# Nanobody mutations at the surface of a PDZ domain-containing protein

The target was a PDZ domain-containing protein from Acidipila sp. EB88.

Target sequence: MAEFFGVHTRGGLLVTVVNAGSPAANAGLAAGDVIVRASNRPVNSRSALAHAIRIGKGDAIPLAVLRDHREFILTLLPEKRKKF

Starting nanobody, numbered sequentially: QVQLVESGGGLVQAGGSLRLSCAASGYTSSINWMGWYRQAPGKERELVAGIDSNIDVTYYADSVKGRFTISRDNAKNTVYLQMNSLKPEDTAVYYCAAQDPRERFTLYWGQGTQVTVSS

Backbone model:
Amino acid sequence: MAEFFGVHTRGGLLVTVVNAGSPAANAGLAAGDVIVRASNRPVNSRSALAHAIRIGKGDAIPLAVLRDHREFILTLLPEKRKKF
Amino acid sequence: QVQLVESGGGLVQAGGSLRLSCAASGYTSSINWMGWYRQAPGKERELVAGIDSNIDVTYYADSVKGRFTISRDNAKNTVYLQMNSLKPEDTAVYYCAAQDPRERFTLYWGQGTQVTVSS
């Protein structure tokens, strides 16, 4: 579960560390980003994100991300083996 | 500035089909993501389907998997949503959205097209 480290906030999941070479890094997540949704599911914790990924069964997951006061989409490609 | 023009909405009986189209125009060098959202009265807007042209993948909400198909004409920056086996709960205003590579932090939106599915 070392894709990235994030903390719960009122507005979503604040990304604090993104591991190099991870699915989060490949999607373009950066420290300071706030993930607000994954696959139409509100996200404010790592466990909520993990749930959305599991339900997606390895498919690409659209993340709604706040950066610099703007919301945009990053596409997360989970690892093929799904070893979290 | 990117402009999105939606078409194809209307009234249809349950079990029927509609095809939505959304053409992007304006100065775009490349739009890397396009998608369809919908919003029913009193509900939050939800992402129905999306296509990421950088990595050539699609997304569908669980409620529409197997019934809806998104596709894109790469040359025209046009996205389509084929909607089959329509249900009354698909009734909503459908919005096209696109992400301009030069403005990565901004989604552009169309004006919306009404889809009404009667039983």
């Amino acid at each position: 579960m070392a894709e990235f480290f994030g903390v719960h906030t009122r507005g979503g999941l604040l990304v604090t560390v993104v591991n190099a070479g991870s699915p989060a890094a490949n999607a373009g997540l950066a420290a300071g980003d706030v993930i607000v949704r994954a696959s139409n599911r509100p996200v404010n914790s790592r466990s909520a994100l993990a749930h959305a990924i599991r339900i997606g069964k390895g498919d690409a997951i659209p993340l709604a991300v706040l950066r610099d006061h703007r919301e945009f989409i990053l596409t997360l490609l989970p690892e093929k083996r799904k070893k979290f | 500035q990117v402009q999105l023009v939606e078409s194809g909405g209307g009234l249809v009986q349950a079990g029927g089909s509609l095809r939505l189209s959304c053409a992007a125009s304006g100065y775009t060098s490349s739009i890397n993501w396009m998608g369809w959202y919908r919003q029913a009265p009193g509900k939050e807007r939800e992402l129905v389907a999306g296509i990421d042209s950088n990595i050539d993948v699609t997304y569908y909400a669980d409620s529409v998997k197997g019934r809806f198909t998104i596709s894109r004409d790469n040359a025209k920056n046009t996205v389509y949503l084929q909607m089959n086996s329509l249900k009354p709960e698909d009734t909503a205003v459908y919005y096209c959205a696109a992400q301009d590579p030069r403005e990565r932090f901004t989604l552009y939106w169309g004006q919306g097209t009404q889809v009404t599915v009667s039983s």

All structures and changes in binding were predicted computationally, and none was measured.

## CDR3 beside target R70 and F72

The first variant carried F105P in CDR3, where the phenylalanine had rested against target F72. Predicted affinity increased, and this variant became the template. Proline kept the F72 contact, while binder T106 settled against target R70 and binder L107 formed a backbone-to-backbone hydrogen bond with target E71. Proline restricts backbone rotation and may have held the loop in a shape suited to this target strand.

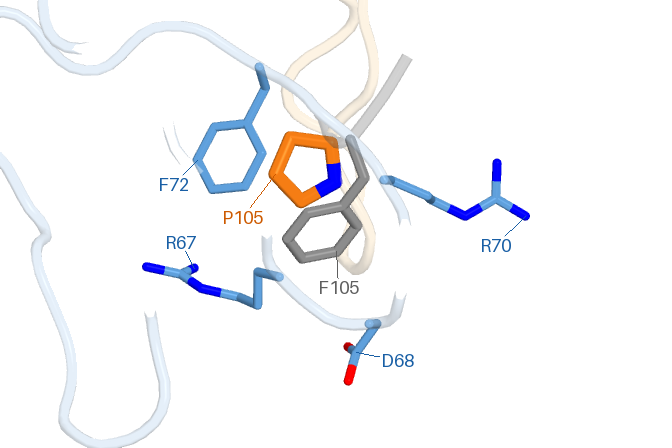
F105P with target R67, D68, R70 and F72, showing the old side chain in gray, the new one in orange and target residues in blue. Dashes in these pictures mark polar contacts in a single prediction; the description keeps to bonds found in a majority of the models.

R104K/P105I replaced that proline on target F72 and the preceding arginine, which lay near the similarly positive target R70. Computed binding went down sharply. The variant could not be placed reliably on the target, so no contacts were available to explain the loss.

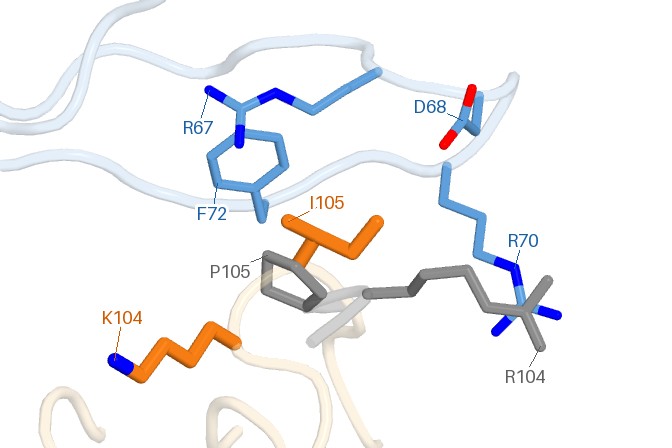
R104K/P105I with target R67, D68, R70 and F72.

R104W changed only the arginine near target R70, substituting a large, neutral ring system. Predicted affinity was much lower. The tryptophan merely grazed R70, suggesting that removing a charge repulsion was not enough when the replacement found little to pack against.

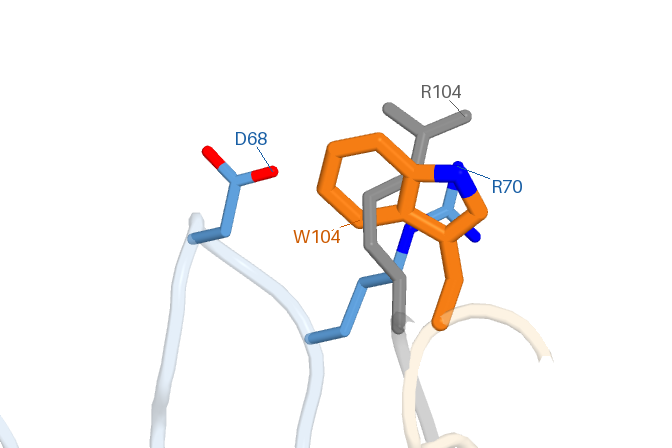
R104W beside target D68 and R70.

## CDR2 and CDR3 across the target's strands and loops

I55V/P105D shortened a CDR2 side chain lying on target T75 and L77 and put an acid in place of the proline on target F72. The pair was computed to be strongly unfavorable. Valine preserved the isoleucine's contacts. Aspartate touched target R70 and F72 but sat near the negatively charged target D68, and the backbone bond to target E71 disappeared. Repulsion and a looser loop were plausible causes, although neither mutation was tested alone.

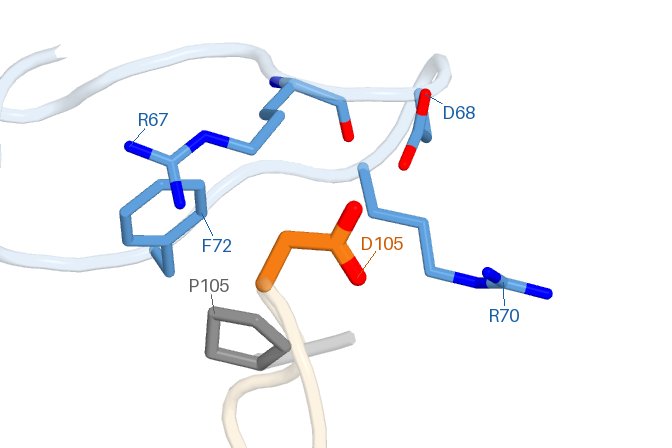
P105D with target R67, D68, R70 and F72.

Y59I/R104Y altered the CDR2 tyrosine lying against target S39 and P62, along with the arginine near target R70. Predicted affinity decreased greatly. Isoleucine touched target A60 and P62 but no longer S39, and the new tyrosine found no consistent partner. Either the loss of the CDR2 ring or the poorly engaged CDR3 ring could have contributed.

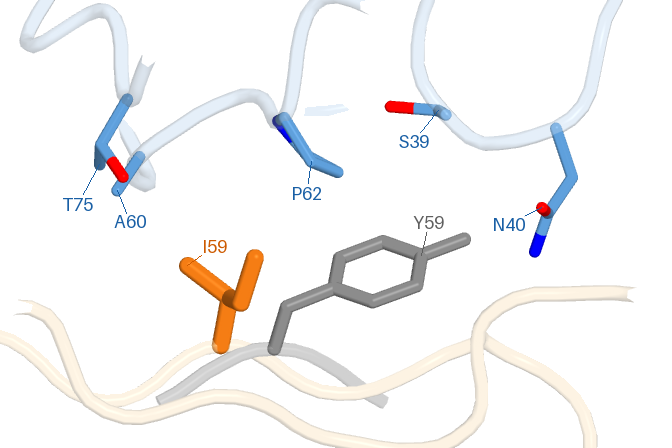
Y59I with target S39, N40, A60, P62 and T75.

In V57Y/P105Y, tyrosines replaced the CDR2 valine on target A60 and the proline on target F72. Computed binding went far down. Both contacts survived, and binder Y57 added a hydrogen bond to the A60 backbone. Binder T106 switched from packing against target R70 to hydrogen bonding with it, while the backbone bond to target E71 was lost. The new bonds may not have offset a change in loop shape.

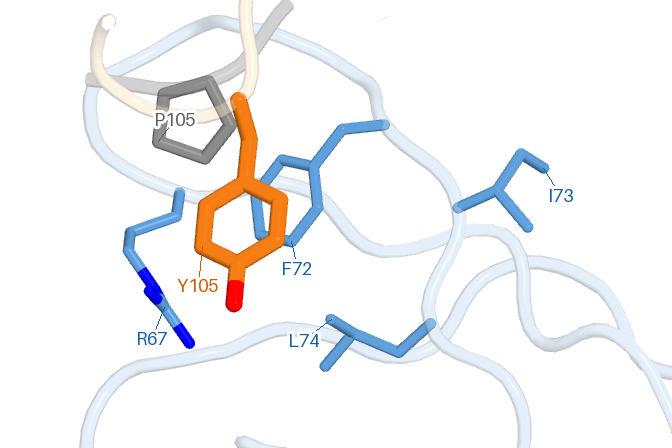
P105Y with target R67, F72, I73 and L74.

Q99M removed a CDR3 glutamine that lay against target F72 and I73 and hydrogen bonded to the I73 backbone. The mutation was computed to be highly unfavorable, and no dependable binding arrangement emerged. Methionine is similar in length but lacks the amide, so losing that hydrogen bond was a likely cause.

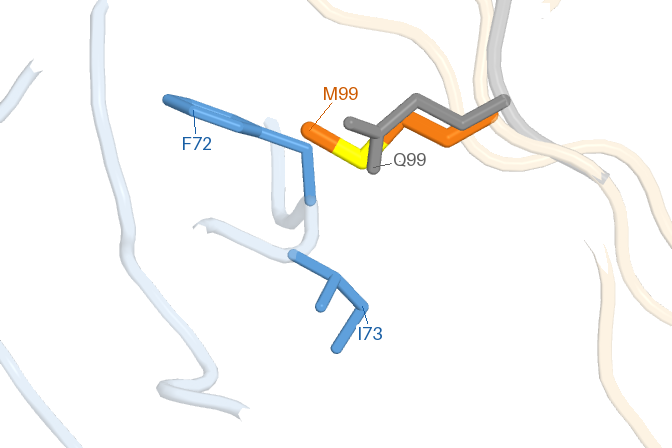
Q99M overlaid on the template's pose, with target F72 and I73.

Y59W/R104L enlarged the ring on target S39 and P62 and exchanged the arginine near target R70 for leucine. Predicted affinity was higher, and both mutations joined F105P in the template. Tryptophan reached target N40 as well as S39 and P62, leucine met target F72, and binder P105 gained contact with target R67 and R70. Binder T106 traded its packing against R70 for a hydrogen bond. Broader packing and relief of charge repulsion probably outweighed losing the backbone bond to target E71 and the contact between binder I55 and target L77.

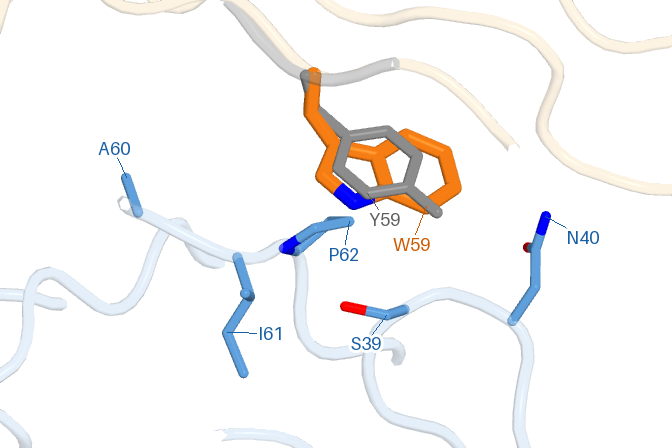
Y59W with target S39, N40, A60, I61 and P62.

## The patch around target S39, N40 and P62

W59Y/P105F restored the starting residues in place of the tryptophan on target S39, N40 and P62 and the proline on target R67, R70 and F72. Predicted affinity decreased steeply. Of those partners, tyrosine kept S39 and P62, and phenylalanine only F72. Binder L104 also came away from F72, so reduced packing at both sites may have been responsible.

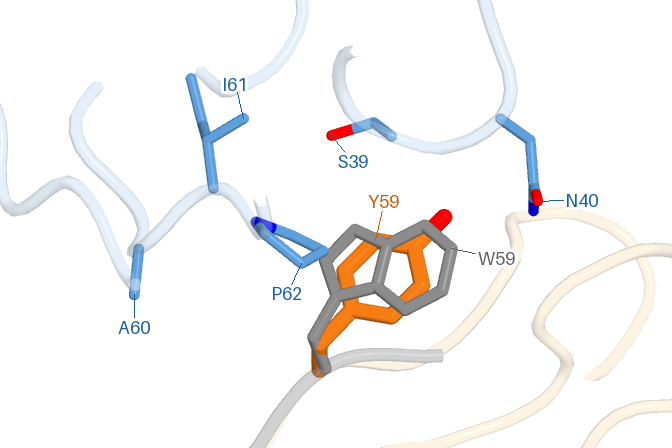
W59Y, from W59Y/P105F, with target S39, N40, A60, I61 and P62.

W59Y alone changed the same ring on target S39, N40 and P62 while leaving the proline intact. Computed binding went down, though less than for the double mutation. Tyrosine retained S39 and P62 and hydrogen bonded to N40, but tryptophan's broader face apparently suited the patch better. The comparison also implied that P105F had added to the preceding loss.

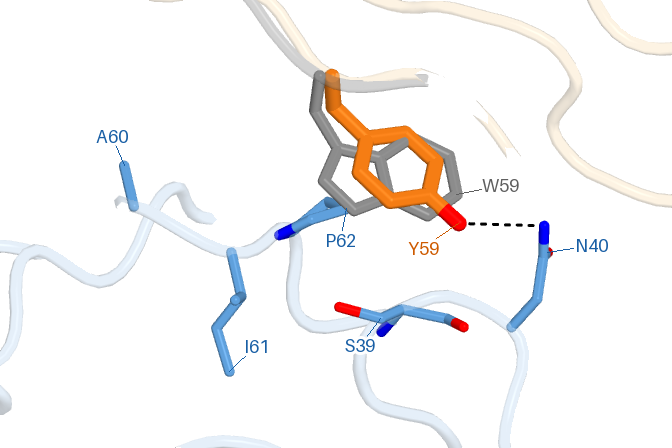
The single mutation W59Y with target S39, N40, A60, I61 and P62.

## Target A60 and the stretch from R67 to T75

V57L/P105Q lengthened the side chain on target A60 and replaced the proline against target R67, R70 and F72. Predicted affinity was far lower. Leucine only brushed target A60 and L77, glutamine made glancing contact with target R70, E71 and F72, and binder L104 lost F72. Both loops seemed to fit less closely.

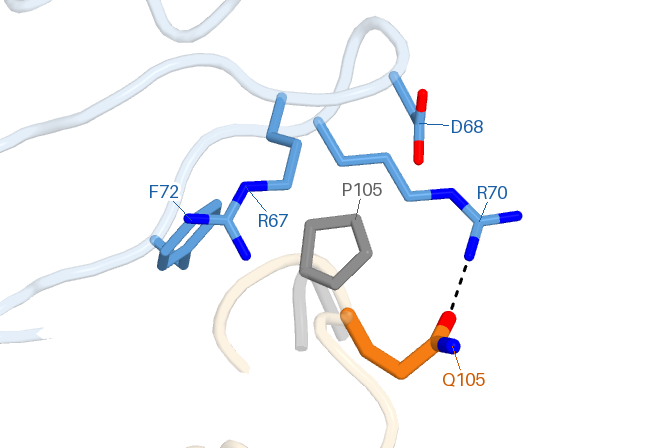
P105Q with target R67, D68, R70 and F72.

L104G removed the CDR3 side chain that leaned on target F72. The change was computed to be unfavorable. Glycine made no lasting contact and binder P105 lost target R70, although binder Q99 and L107 now touched F72. These substitute contacts probably could not make up for the missing leucine and a more flexible backbone.

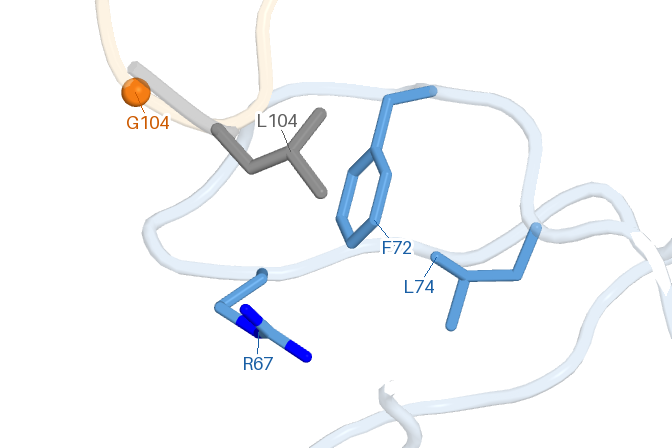
L104G with target R67, F72 and L74.

D52K/P105E reversed the charge of a CDR2 aspartate that touched and hydrogen bonded to target T75, and replaced the proline on target R67, R70 and F72. Predicted affinity decreased markedly, and the binder's position became uncertain. Disruption of the T75 bond or an acid near target D68 might have been to blame, but there were no reliable contacts to confirm either.

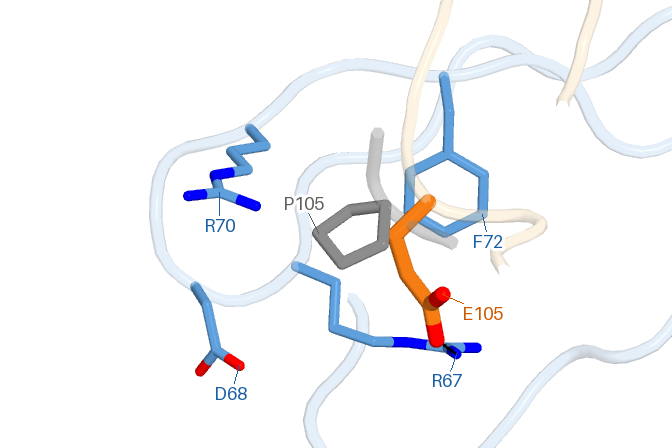
P105E with target R67, D68, R70 and F72.

V57W/P105G enlarged the valine on target A60 and swapped the proline on target R67, R70 and F72 for glycine. Computed binding went down substantially. Tryptophan lay against target A60 and T75 and hydrogen bonded to the A60 backbone, but binder D52 lost its packing against T75, and glycine only skimmed R70 and F72. Crowding in CDR2 or added flexibility in CDR3 could have caused the decline.

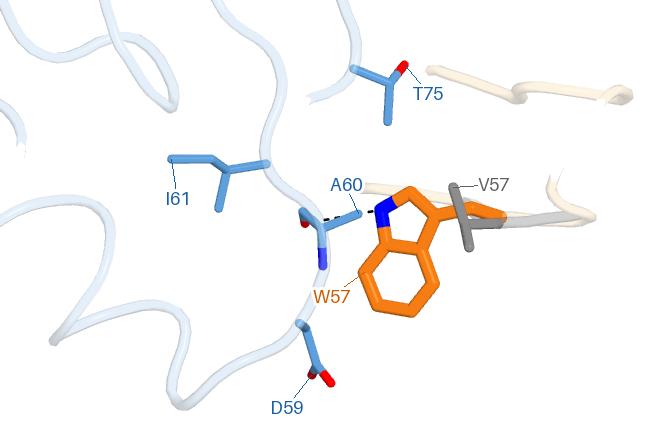
V57W with target D59, A60, I61 and T75.

P105L exchanged the proline on target R67, R70 and F72 for another nonpolar residue, with no accompanying mutation. Predicted affinity was much lower. Leucine kept all those partners and added target D68, while binder I55 regained target L77, so the contacts did not explain the result. It suggested that proline mattered for its constraint on the backbone.

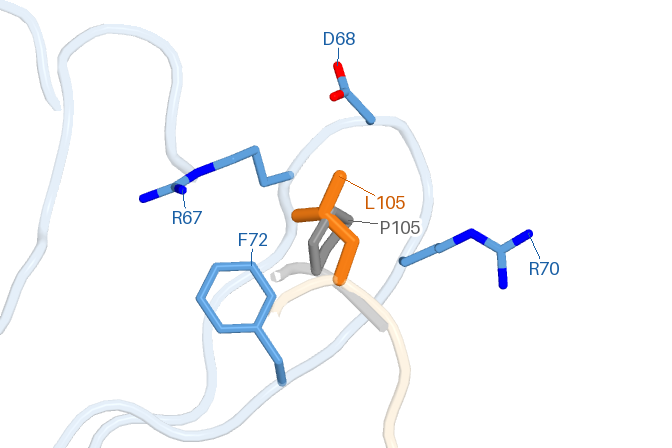
P105L with target R67, D68, R70 and F72.

L104I replaced the leucine on target F72 with its isomer, which branches closer to the backbone. Predicted affinity decreased. Isoleucine lay against target D68 and R70 instead of F72, and binder P105 lost target R67 and R70. The altered branching appeared to steer a nonpolar group away from the aromatic ring and toward charged residues.

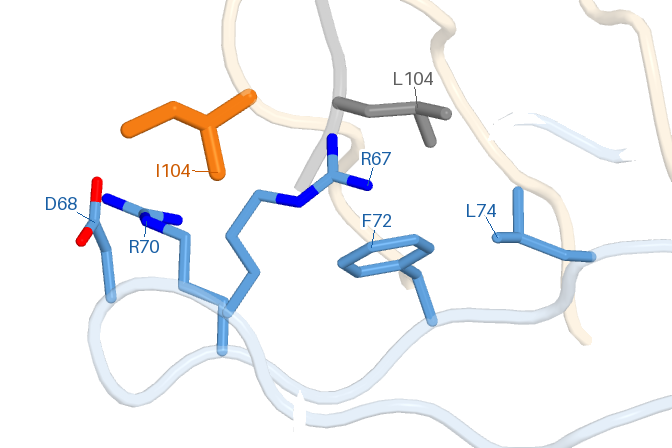
L104I with target R67, D68, R70, F72 and L74.

P105F/T106S changed the proline on target R67, R70 and F72 and the adjacent threonine, which hydrogen bonded to R70. The combination was computed to be very unfavorable. Phenylalanine kept R67 and F72, serine made only faint contact with target R70, E71 and F72, and binder L104 left F72. A reshaped loop with less hold on R70 was a likely reason, although the mutations' effects could not be separated.

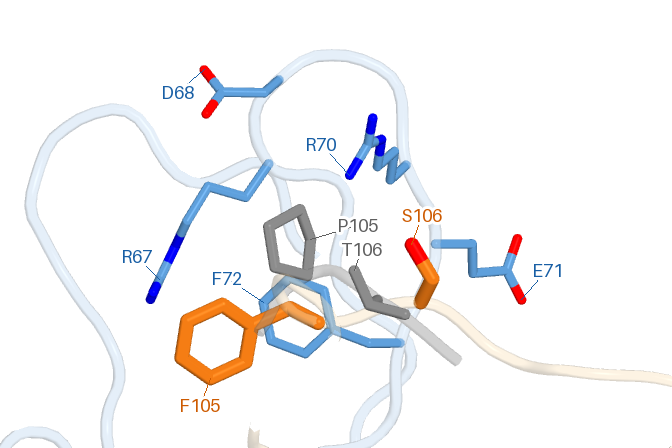
P105F/T106S with target R67, D68, R70, E71 and F72.

## The interface as a whole

The best design carried Y59W/R104L/F105P. Its interface was modelled with confidence, and its predicted affinity was far higher than that of the starting nanobody.

Final sequence: QVQLVESGGGLVQAGGSLRLSCAASGYTSSINWMGWYRQAPGKERELVAGIDSNIDVTWYADSVKGRFTISRDNAKNTVYLQMNSLKPEDTAVYYCAAQDPRELPTLYWGQGTQVTVSS

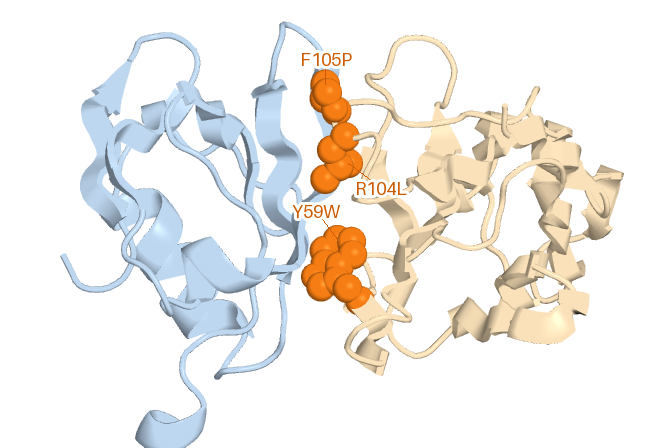
The final complex, with the target in pale blue, the binder in pale orange and the side chains of Y59W/R104L/F105P as orange spheres.

The predictions favored a broad aromatic residue at binder position 59, where tryptophan covered target S39, N40 and P62. In CDR3, they favored leucine at 104 against target F72 and proline at 105 against target R67, R70 and F72. The preferred design also kept hydrogen bonds from binder Q99 to the target I73 backbone, binder D52 to target T75 and binder T106 to target R70, although only Q99 was tested alone. Further packing came from binder W33, L47, I55 and V57, on target I73, P62, T75 and A60 respectively, but their individual importance was not established.

The predictions argued against replacing binder P105, as every variant that did so had much lower computed affinity. They also disfavored methionine in place of the amide at binder position 99, a smaller residue at 59, and glycine, isoleucine or a bulky aromatic at 104. On this target, loop shape and side-chain fit appeared to matter more for predicted binding than simply adding contacts.